The target is a DUF2141 domain-containing protein from an unclassified Ideonella, possibly a single domain of it: MPPRFSLPLLPATLLAAALAGPACAATLTIEVQQVATAQGNLMVAIYDQADQWLKTPLRGLRQAAVAGTMTLQVPDMPEGDYAVSLFLDRNGNGKLDTNPLGMPTEPYAFSNDAAGAYGPPRYEQARFSVQGDTRAVIHLP

The starting design is a 77-residue minibinder: EKYTLTEEKIKALESLPDYNGDPKDEREYSWALSVLIKIARAFKEQGDEEGYEYIKKIMNRAVGVNDEEIEEYVKEQ

Predicted complex (target, then binder):
Amino acid sequence: MPPRFSLPLLPATLLAAALAGPACAATLTIEVQQVATAQGNLMVAIYDQADQWLKTPLRGLRQAAVAGTMTLQVPDMPEGDYAVSLFLDRNGNGKLDTNPLGMPTEPYAFSNDAAGAYGPPRYEQARFSVQGDTRAVIHLP
Amino acid sequence: EKYTLTEEKIKALESLPDYNGDPKDEREYSWALSVLIKIARAFKEQGDEEGYEYIKKIMNRAVGVNDEEIEEYVKEQ
Repeated sequence: MPPRFSLPLLPATLLAAALAGPACAATLTIEVQQVATAQGNLMVAIYDQADQWLKTPLRGLRQAAVAGTMTLQVPDMPEGDYAVSLFLDRNGNGKLDTNPLGMPTEPYAFSNDAAGAYGPPRYEQARFSVQGDTRAVIHLP
Repeated sequence: EKYTLTEEKIKALESLPDYNGDPKDEREYSWALSVLIKIARAFKEQGDEEGYEYIKKIMNRAVGVNDEEIEEYVKEQ
């Protein structure tokens, strides 16, 4: 009588490696309203550190100006807090033009439509949260 | 080093529009005020009475602040 051997079926366990992508990445949509001219570029700076506000941005964006409403998509944003500054670079020199006193001569705005009491707003006034895909609406003056 | 106003800065100060109280201009008034306070402090710290009086007149005209308010702004940090 031959012994009976059962070979165990080894499942080919394809362990699907759970692809842990960036756990908190989101798309930030910046909607800029009241753009007065199609001349020049909309220049956008995104900040993530209060001590770097209006000094060193996390990201800079440049888009040809379109009169009316413009939308900029910023993919792969980690969830967290940010602030935005933007201006309409009408002459295309890549800078916010100022008079000799250092006052802006081109249209500018900040997230939350923030306005400072003395000069530009503080970072905390312009700060908003990105939790999932987020839209920030900003009006040029 | 002593603070002085260049000809270009004087022209810019004189070109500031008169204060009209329009809420649409609030950002411009805020920025002008911050710049003018710094200039006023510089003149006051170096004892330049003529410069200080000149800047106060610009602030009265362009930002709509009175001299008592200016003295408070100059003291604040």

The site consists mostly of target loops. Binder helix 1 rests against target Pro100 and Leu101, while helix 2 runs across Met103, Pro104, the strand residue Tyr108 and the loop from Gly116 to Pro120. Helix 4 reaches target Tyr118. All structures and outcomes here come from computational prediction, not from an assay. Each variant is compared with the baseline, the best design up to that point, and substitutions always refer to the binder.

The first variant combines Asp25Tyr, at a loop position with no consistent target contact, and Tyr73Arg, which replaces a ring lying against target Tyr118. The pair is predicted to destabilize the complex. No reliable binding arrangement emerges, so the contacts cannot show which substitution is responsible.

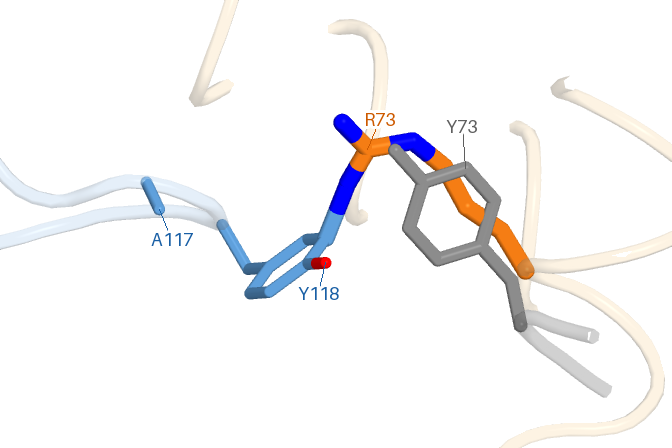
Tyr73Arg near target Ala117 and Tyr118, with the old side chain in gray, the new one in orange and target residues in blue. These views use one predicted model apiece and draw its polar contacts as dashes; the text counts only contacts that most of the models share.

Leu16Pro alters a loop residue touching target Met103. Alongside it, Arg27Glu replaces a side chain that contacts target Tyr108 and Ala109 and hydrogen-bonds to the Tyr108 backbone. The result is a large predicted loss, and the binder cannot be placed with confidence. Proline restricts the backbone and may distort the loop, though this pair does not separate that effect from the charge reversal.

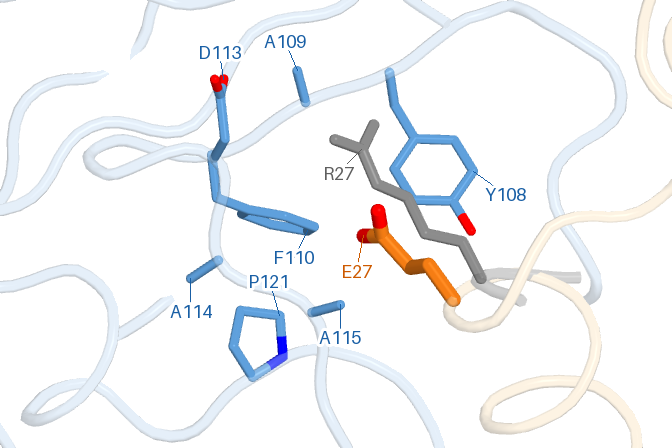
Arg27Glu, overlaid on the earlier pose, with target residues including Tyr108, Ala109 and Phe110.

Arg27Gln changes the same Tyr108 contact and is paired with Ser30His. Binder Ser30 hydrogen-bonds to the target backbone from Gly116 through Gly119. This variant is expected to hurt binding, and its placement is uncertain. A histidine ring is probably too large for a position where a short hydroxyl side chain sits so close to the target's main chain.

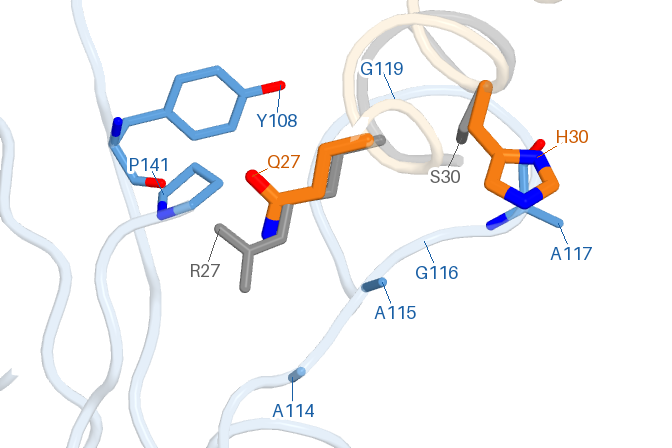
Ser30His and Arg27Gln beside target Tyr108 and the loop residues Ala115, Gly116, Ala117 and Gly119.

Lys9Gln modifies a helix 1 residue lying against target Pro100 and Leu101. Trp31Met removes a large ring that hydrogen-bonds to the target Gly102 backbone and touches Met103, Pro104, Tyr108, Gly119 and Pro120. Together they are predicted to improve binding, and both enter the baseline. Gln9 keeps the old contacts and adds a hydrogen bond to the Pro100 backbone. Met31 retains Pro104, Tyr108 and Gly119, while binder Leu36 now reaches Met103. The new bond may help, or the flexible methionine may let helix 2 settle more closely.

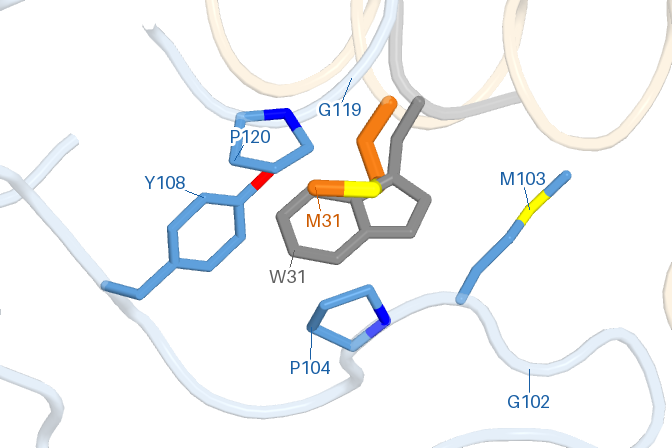
Trp31Met among target Gly102, Met103, Pro104, Tyr108, Gly119 and Pro120.

Glu28Met changes a residue that only grazes target Tyr108 and Pro141, and Ser30Phe replaces the serine bonded to the Gly116–Gly119 loop. The complex is predicted to be strongly destabilized, with no dependable model of the interface. Phenylalanine adds bulk and has no hydroxyl, which makes position 30 the likelier cause.

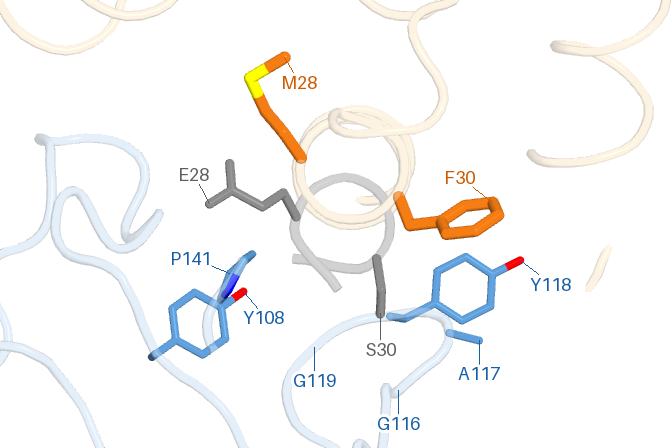
Ser30Phe and Glu28Met with target Tyr108, Gly116 to Gly119 and Pro141.

Ser30Thr makes a smaller change against that loop, while Leu33Asn replaces a leucine touching target Tyr118. A large predicted loss follows, and the binding mode is unresolved. Threonine keeps a hydroxyl, but even its extra methyl may crowd the loop. Asparagine may also be too short to cover the tyrosine ring.

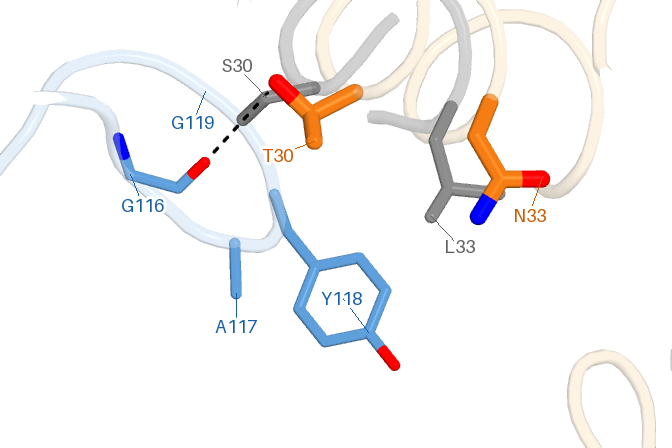
Ser30Thr and Leu33Asn along target Gly116, Ala117, Tyr118 and Gly119.

The next variant carries Arg27Ile and Met31Val. In the current baseline, Arg27 touches target Ala109 and Ala115, bonds to the His139 backbone and uses its own backbone to bond to Tyr108. Met31 touches Pro104, Tyr108 and Gly119. Predicted binding is essentially unchanged, so the baseline stays. Ile27 trades the hydrogen bonds for contacts with Tyr108, Phe110, Ala114 and Ala115, and binder Glu26 meets Ala115. Val31 keeps Tyr108 and Gly119 but loses Pro104. Nonpolar contact seems to compensate for what is lost.

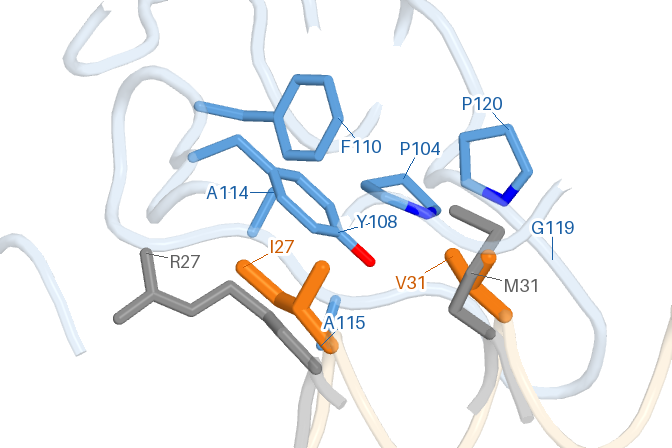
Arg27Ile and Met31Val with target residues including Pro104, Tyr108, Phe110 and Ala115.

Leu33Lys and Tyr73Gln replace two residues that both lie against target Tyr118. This variant gives a large predicted gain and becomes the baseline. Both new side chains still touch Tyr118, and Lys33 adds a hydrogen bond to the target Ala117 backbone. Binder Glu69 gains a hydrogen bond to Tyr118, while Ser30 loses its bond to that residue's backbone. Lysine plausibly suits the site because its carbon chain can cover the ring while its amine reaches a carbonyl. The slimmer Gln73 may make room for Glu69, but neither substitution is tested alone.

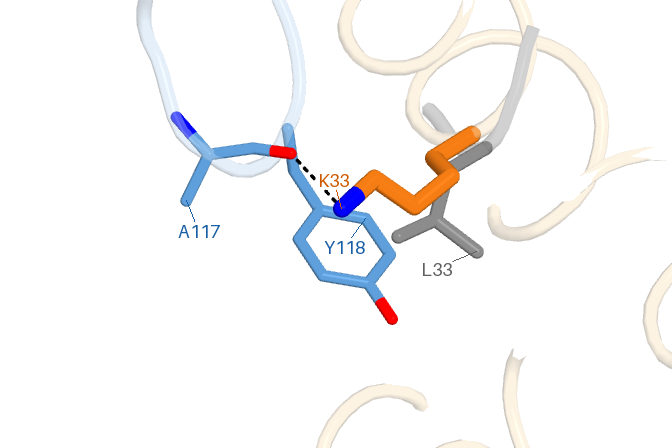
Leu33Lys beside target Ala117 and Tyr118.

Ile37Phe enlarges another neighbor of target Tyr118, and Gln77Glu changes the terminal residue, which only brushes that tyrosine. The pair is predicted to impair binding. Phe37 still touches Tyr118, but Glu77 has no consistent contact. Ser30 regains its bond to the Tyr118 backbone, while the Lys33 bond to Ala117 and the Ser34 contact with Tyr118 disappear. The larger ring may push the target loop away from these partners.

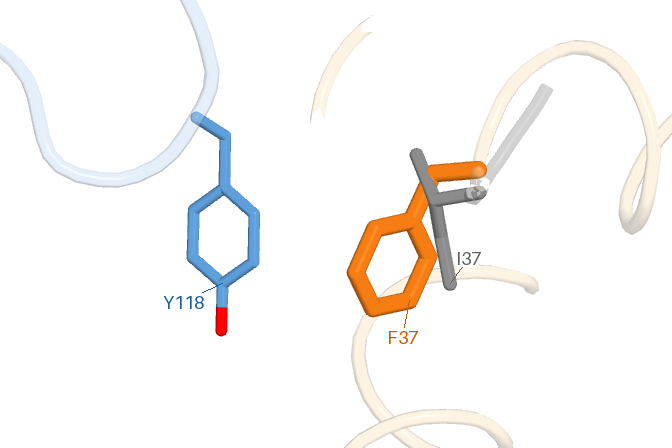
Ile37Phe next to target Tyr118.

Leu16Met and Ser34Met change residues touching target Met103 and Tyr118, respectively. The prediction shows neither a gain nor a loss, and the baseline is retained. Met16 preserves the Met103 contact, and Met34 extends from Tyr118 to Gly119 and Pro120. Both positions appear to have room for a flexible side chain, although the added contact brings no evident benefit.

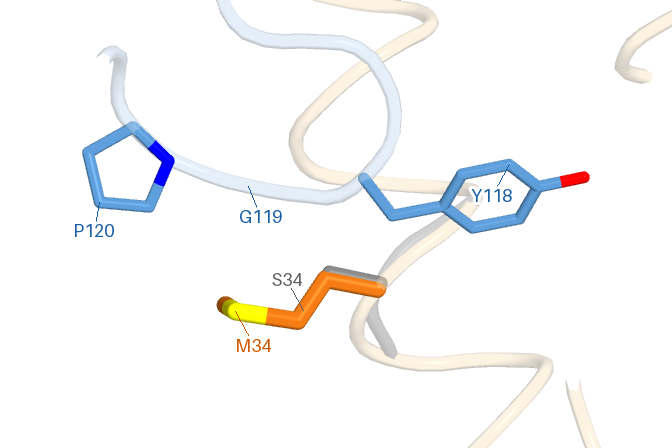
Ser34Met with target Tyr118, Gly119 and Pro120.

Arg27Glu returns, again replacing the arginine near target Tyr108, Ala109, Ala115 and His139, this time with Ile37Val beside Tyr118. The predicted stability of the complex stays about the same, and neither substitution is kept. Glu27 retains the bond from its backbone to Tyr108, touches Phe110 and Ala115, and bonds to the Gly116 backbone. Val37 still reaches Tyr118. Position 27 apparently needs no positive charge here, which points toward Leu16Pro as the cause of the earlier loss, although the baseline has since changed.

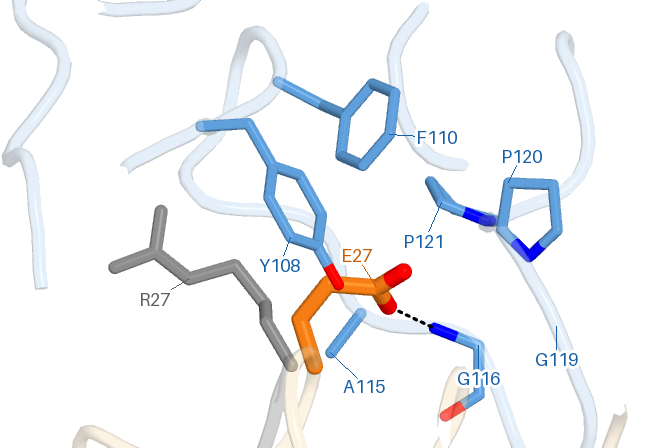
Arg27Glu with target residues including Tyr108, Phe110, Ala115 and Gly116.

Leu16Met, at the target Met103 contact, is now paired with Glu26Lys, at a residue that scarcely reaches target Ala115. No appreciable effect on binding is predicted, leaving the baseline in place. Met16 again touches Met103, and Lys26 makes fuller contact with Ala115. Charge at this peripheral position seems to matter little.

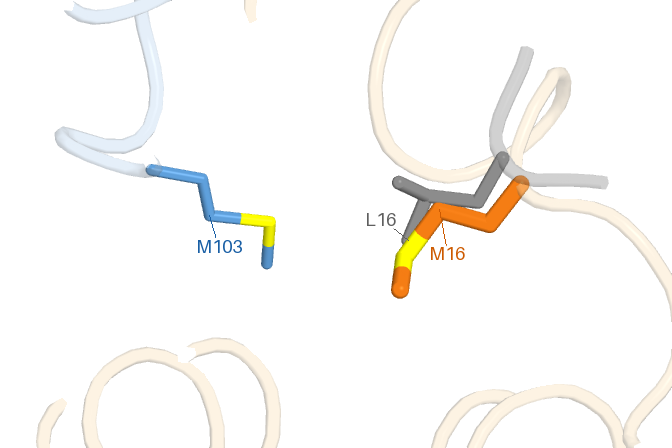
Leu16Met beside target Met103.

Glu8Asp shortens a helix 1 residue resting on target Pro100, and Ala12Leu enlarges one facing Leu101. These substitutions are expected to hurt binding severely. The binder shifts, and neither new residue keeps a consistent contact. Binder Leu16 and Leu36 also lose Met103, and Ser30 loses its bond to Ala117. Leucine may wedge helix 1 away from the target, while aspartate may be too short to reach Pro100.

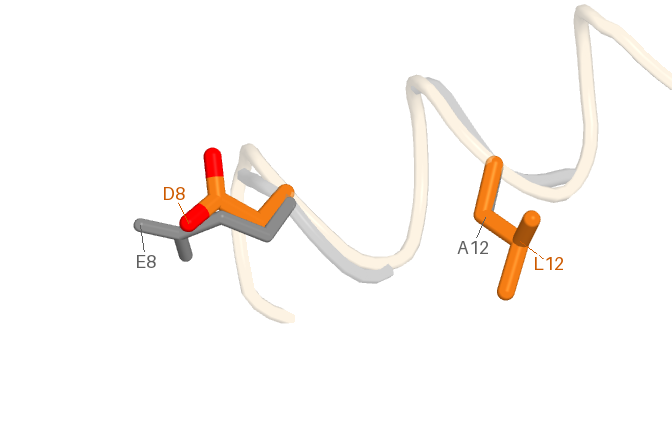
Ala12Leu and Glu8Asp, with the old binder overlaid on the new pose and no target residue close enough to draw.

Glu8Val changes the same Pro100 contact, and Ser34His places a ring where serine touches target Tyr118. The variant is predicted to destabilize the complex substantially and yields no trustworthy placement. Size alone is an unlikely explanation at position 34, which accepts methionine. The rigidity of histidine or the shorter reach of valine could be responsible.

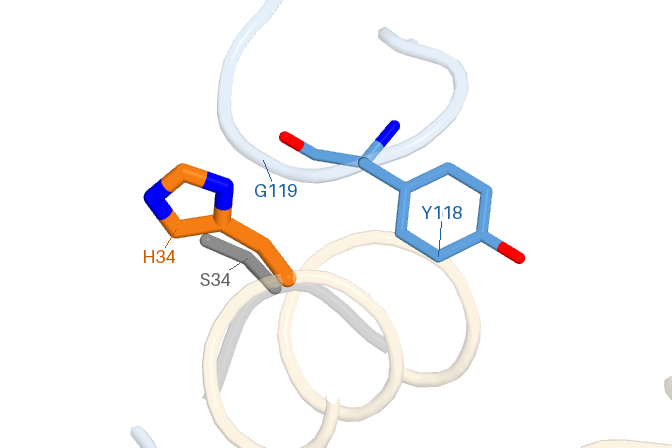
Ser34His, overlaid on the earlier pose, near target Tyr118 and Gly119.

Lys24Asp reverses the charge of a loop residue in marginal contact with target Pro141, and Ala32Ser adds a hydroxyl to a residue facing Met103. Binding is predicted to be greatly impaired, and the interface cannot be modelled reliably. A polar group may sit poorly against methionine, though Asp24 could also contribute.

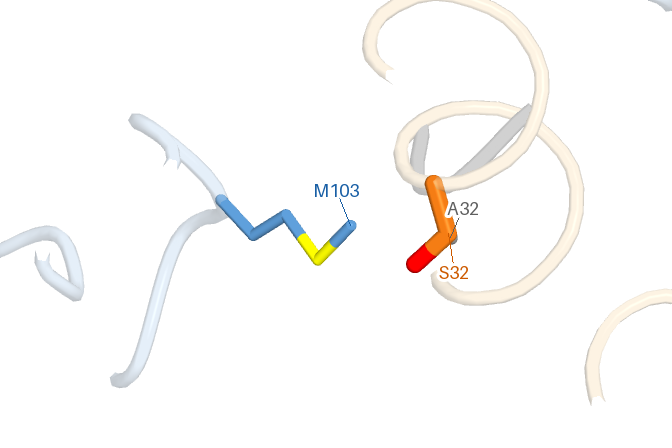
Ala32Ser, overlaid on the earlier pose, facing target Met103.

Ala32Leu adds bulk against target Met103, while Lys33Gln replaces the lysine that covers Tyr118 and bonds to Ala117. The predicted loss is large. Leu32 touches Met103, as Met31 now does, but binder Leu16 and Leu36 lose that contact. Gln33 stays on Tyr118 without the Ala117 bond, Ile37 loses Tyr118, and Ser30 regains its bond to the Tyr118 backbone. Leucine probably acts as a spacer that holds its neighbors off the target, and the missing lysine bond may add to the cost.

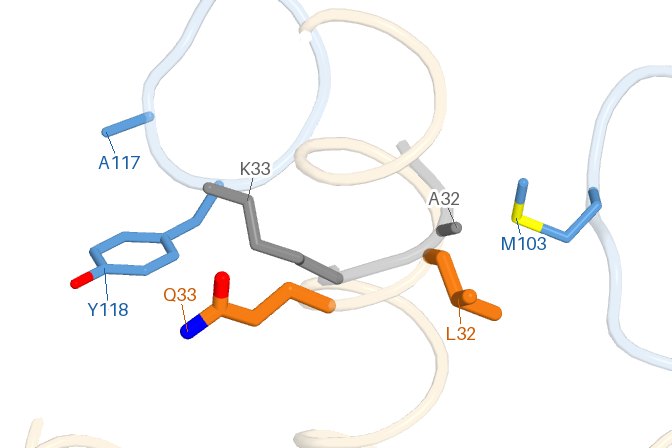
Lys33Gln and Ala32Leu with target Met103, Ala117 and Tyr118.

Leu13Tyr and Ala32Tyr put aromatic rings at positions touching target Leu101 and Met103, respectively. They are predicted to impair binding sharply, leaving the binder's position uncertain. The likely reason is crowding where both helices closely surround the same target loop.

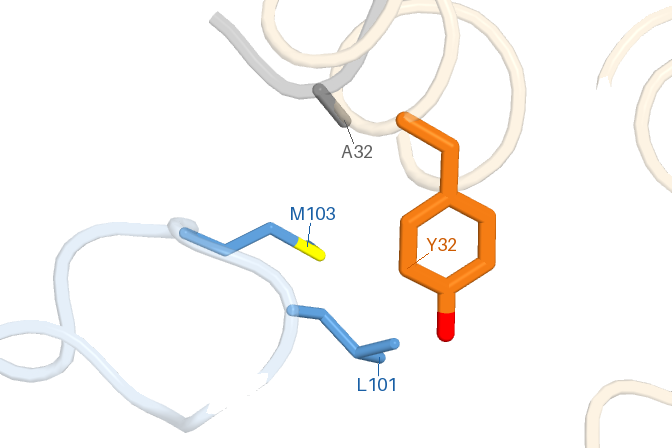
Ala32Tyr near target Leu101 and Met103.

The best design carries Lys9Gln, Trp31Met, Leu33Lys and Tyr73Gln. It has a confidently modelled interface and is predicted to bind far better than the starting design.

Its sequence is: EKYTLTEEQIKALESLPDYNGDPKDEREYSMAKSVLIKIARAFKEQGDEEGYEYIKKIMNRAVGVNDEEIEEQVKEQ

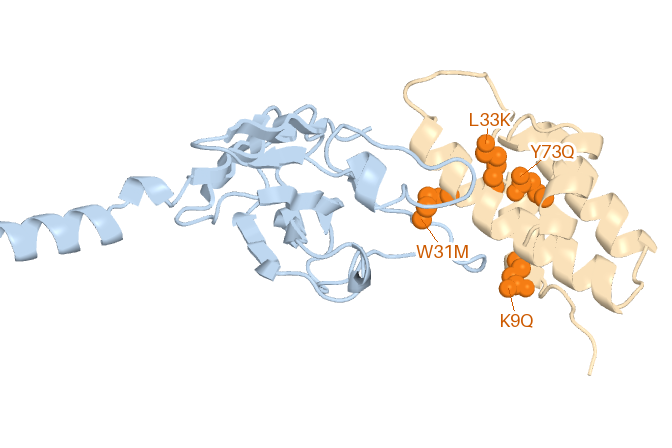
The final complex, with the target in pale blue, the binder in pale orange and the substituted side chains as orange spheres.

The predictions favor a binder that fits closely around two target loops, although paired substitutions make each single-residue preference an inference. At target Pro100, Leu101 and Met103, they favor the reach of Glu8, a backbone hydrogen bond from Gln9, small alanines at 12 and 32, and nonpolar contact from Leu13, Leu16, Val35 and Leu36. Position 31 suits methionine or valine against target Tyr108 and Gly119. At the Gly116–Gly119 loop, they favor Ser30 against the backbone and Lys33 bonding to Ala117, with Ser34, Ile37, Glu69 and Gln73 surrounding Tyr118.

Positions 26 and 27 accept varied chemistry, and methionine is tolerated at 16 and 34. The predictions argue against replacing Ser30 or Ala32, shortening Glu8, enlarging Ala12, placing proline at 16, or introducing rings at 13, 34 or 37. On this target, they reward side chains that reach backbone hydrogen-bond partners without pushing their neighbors off the surface.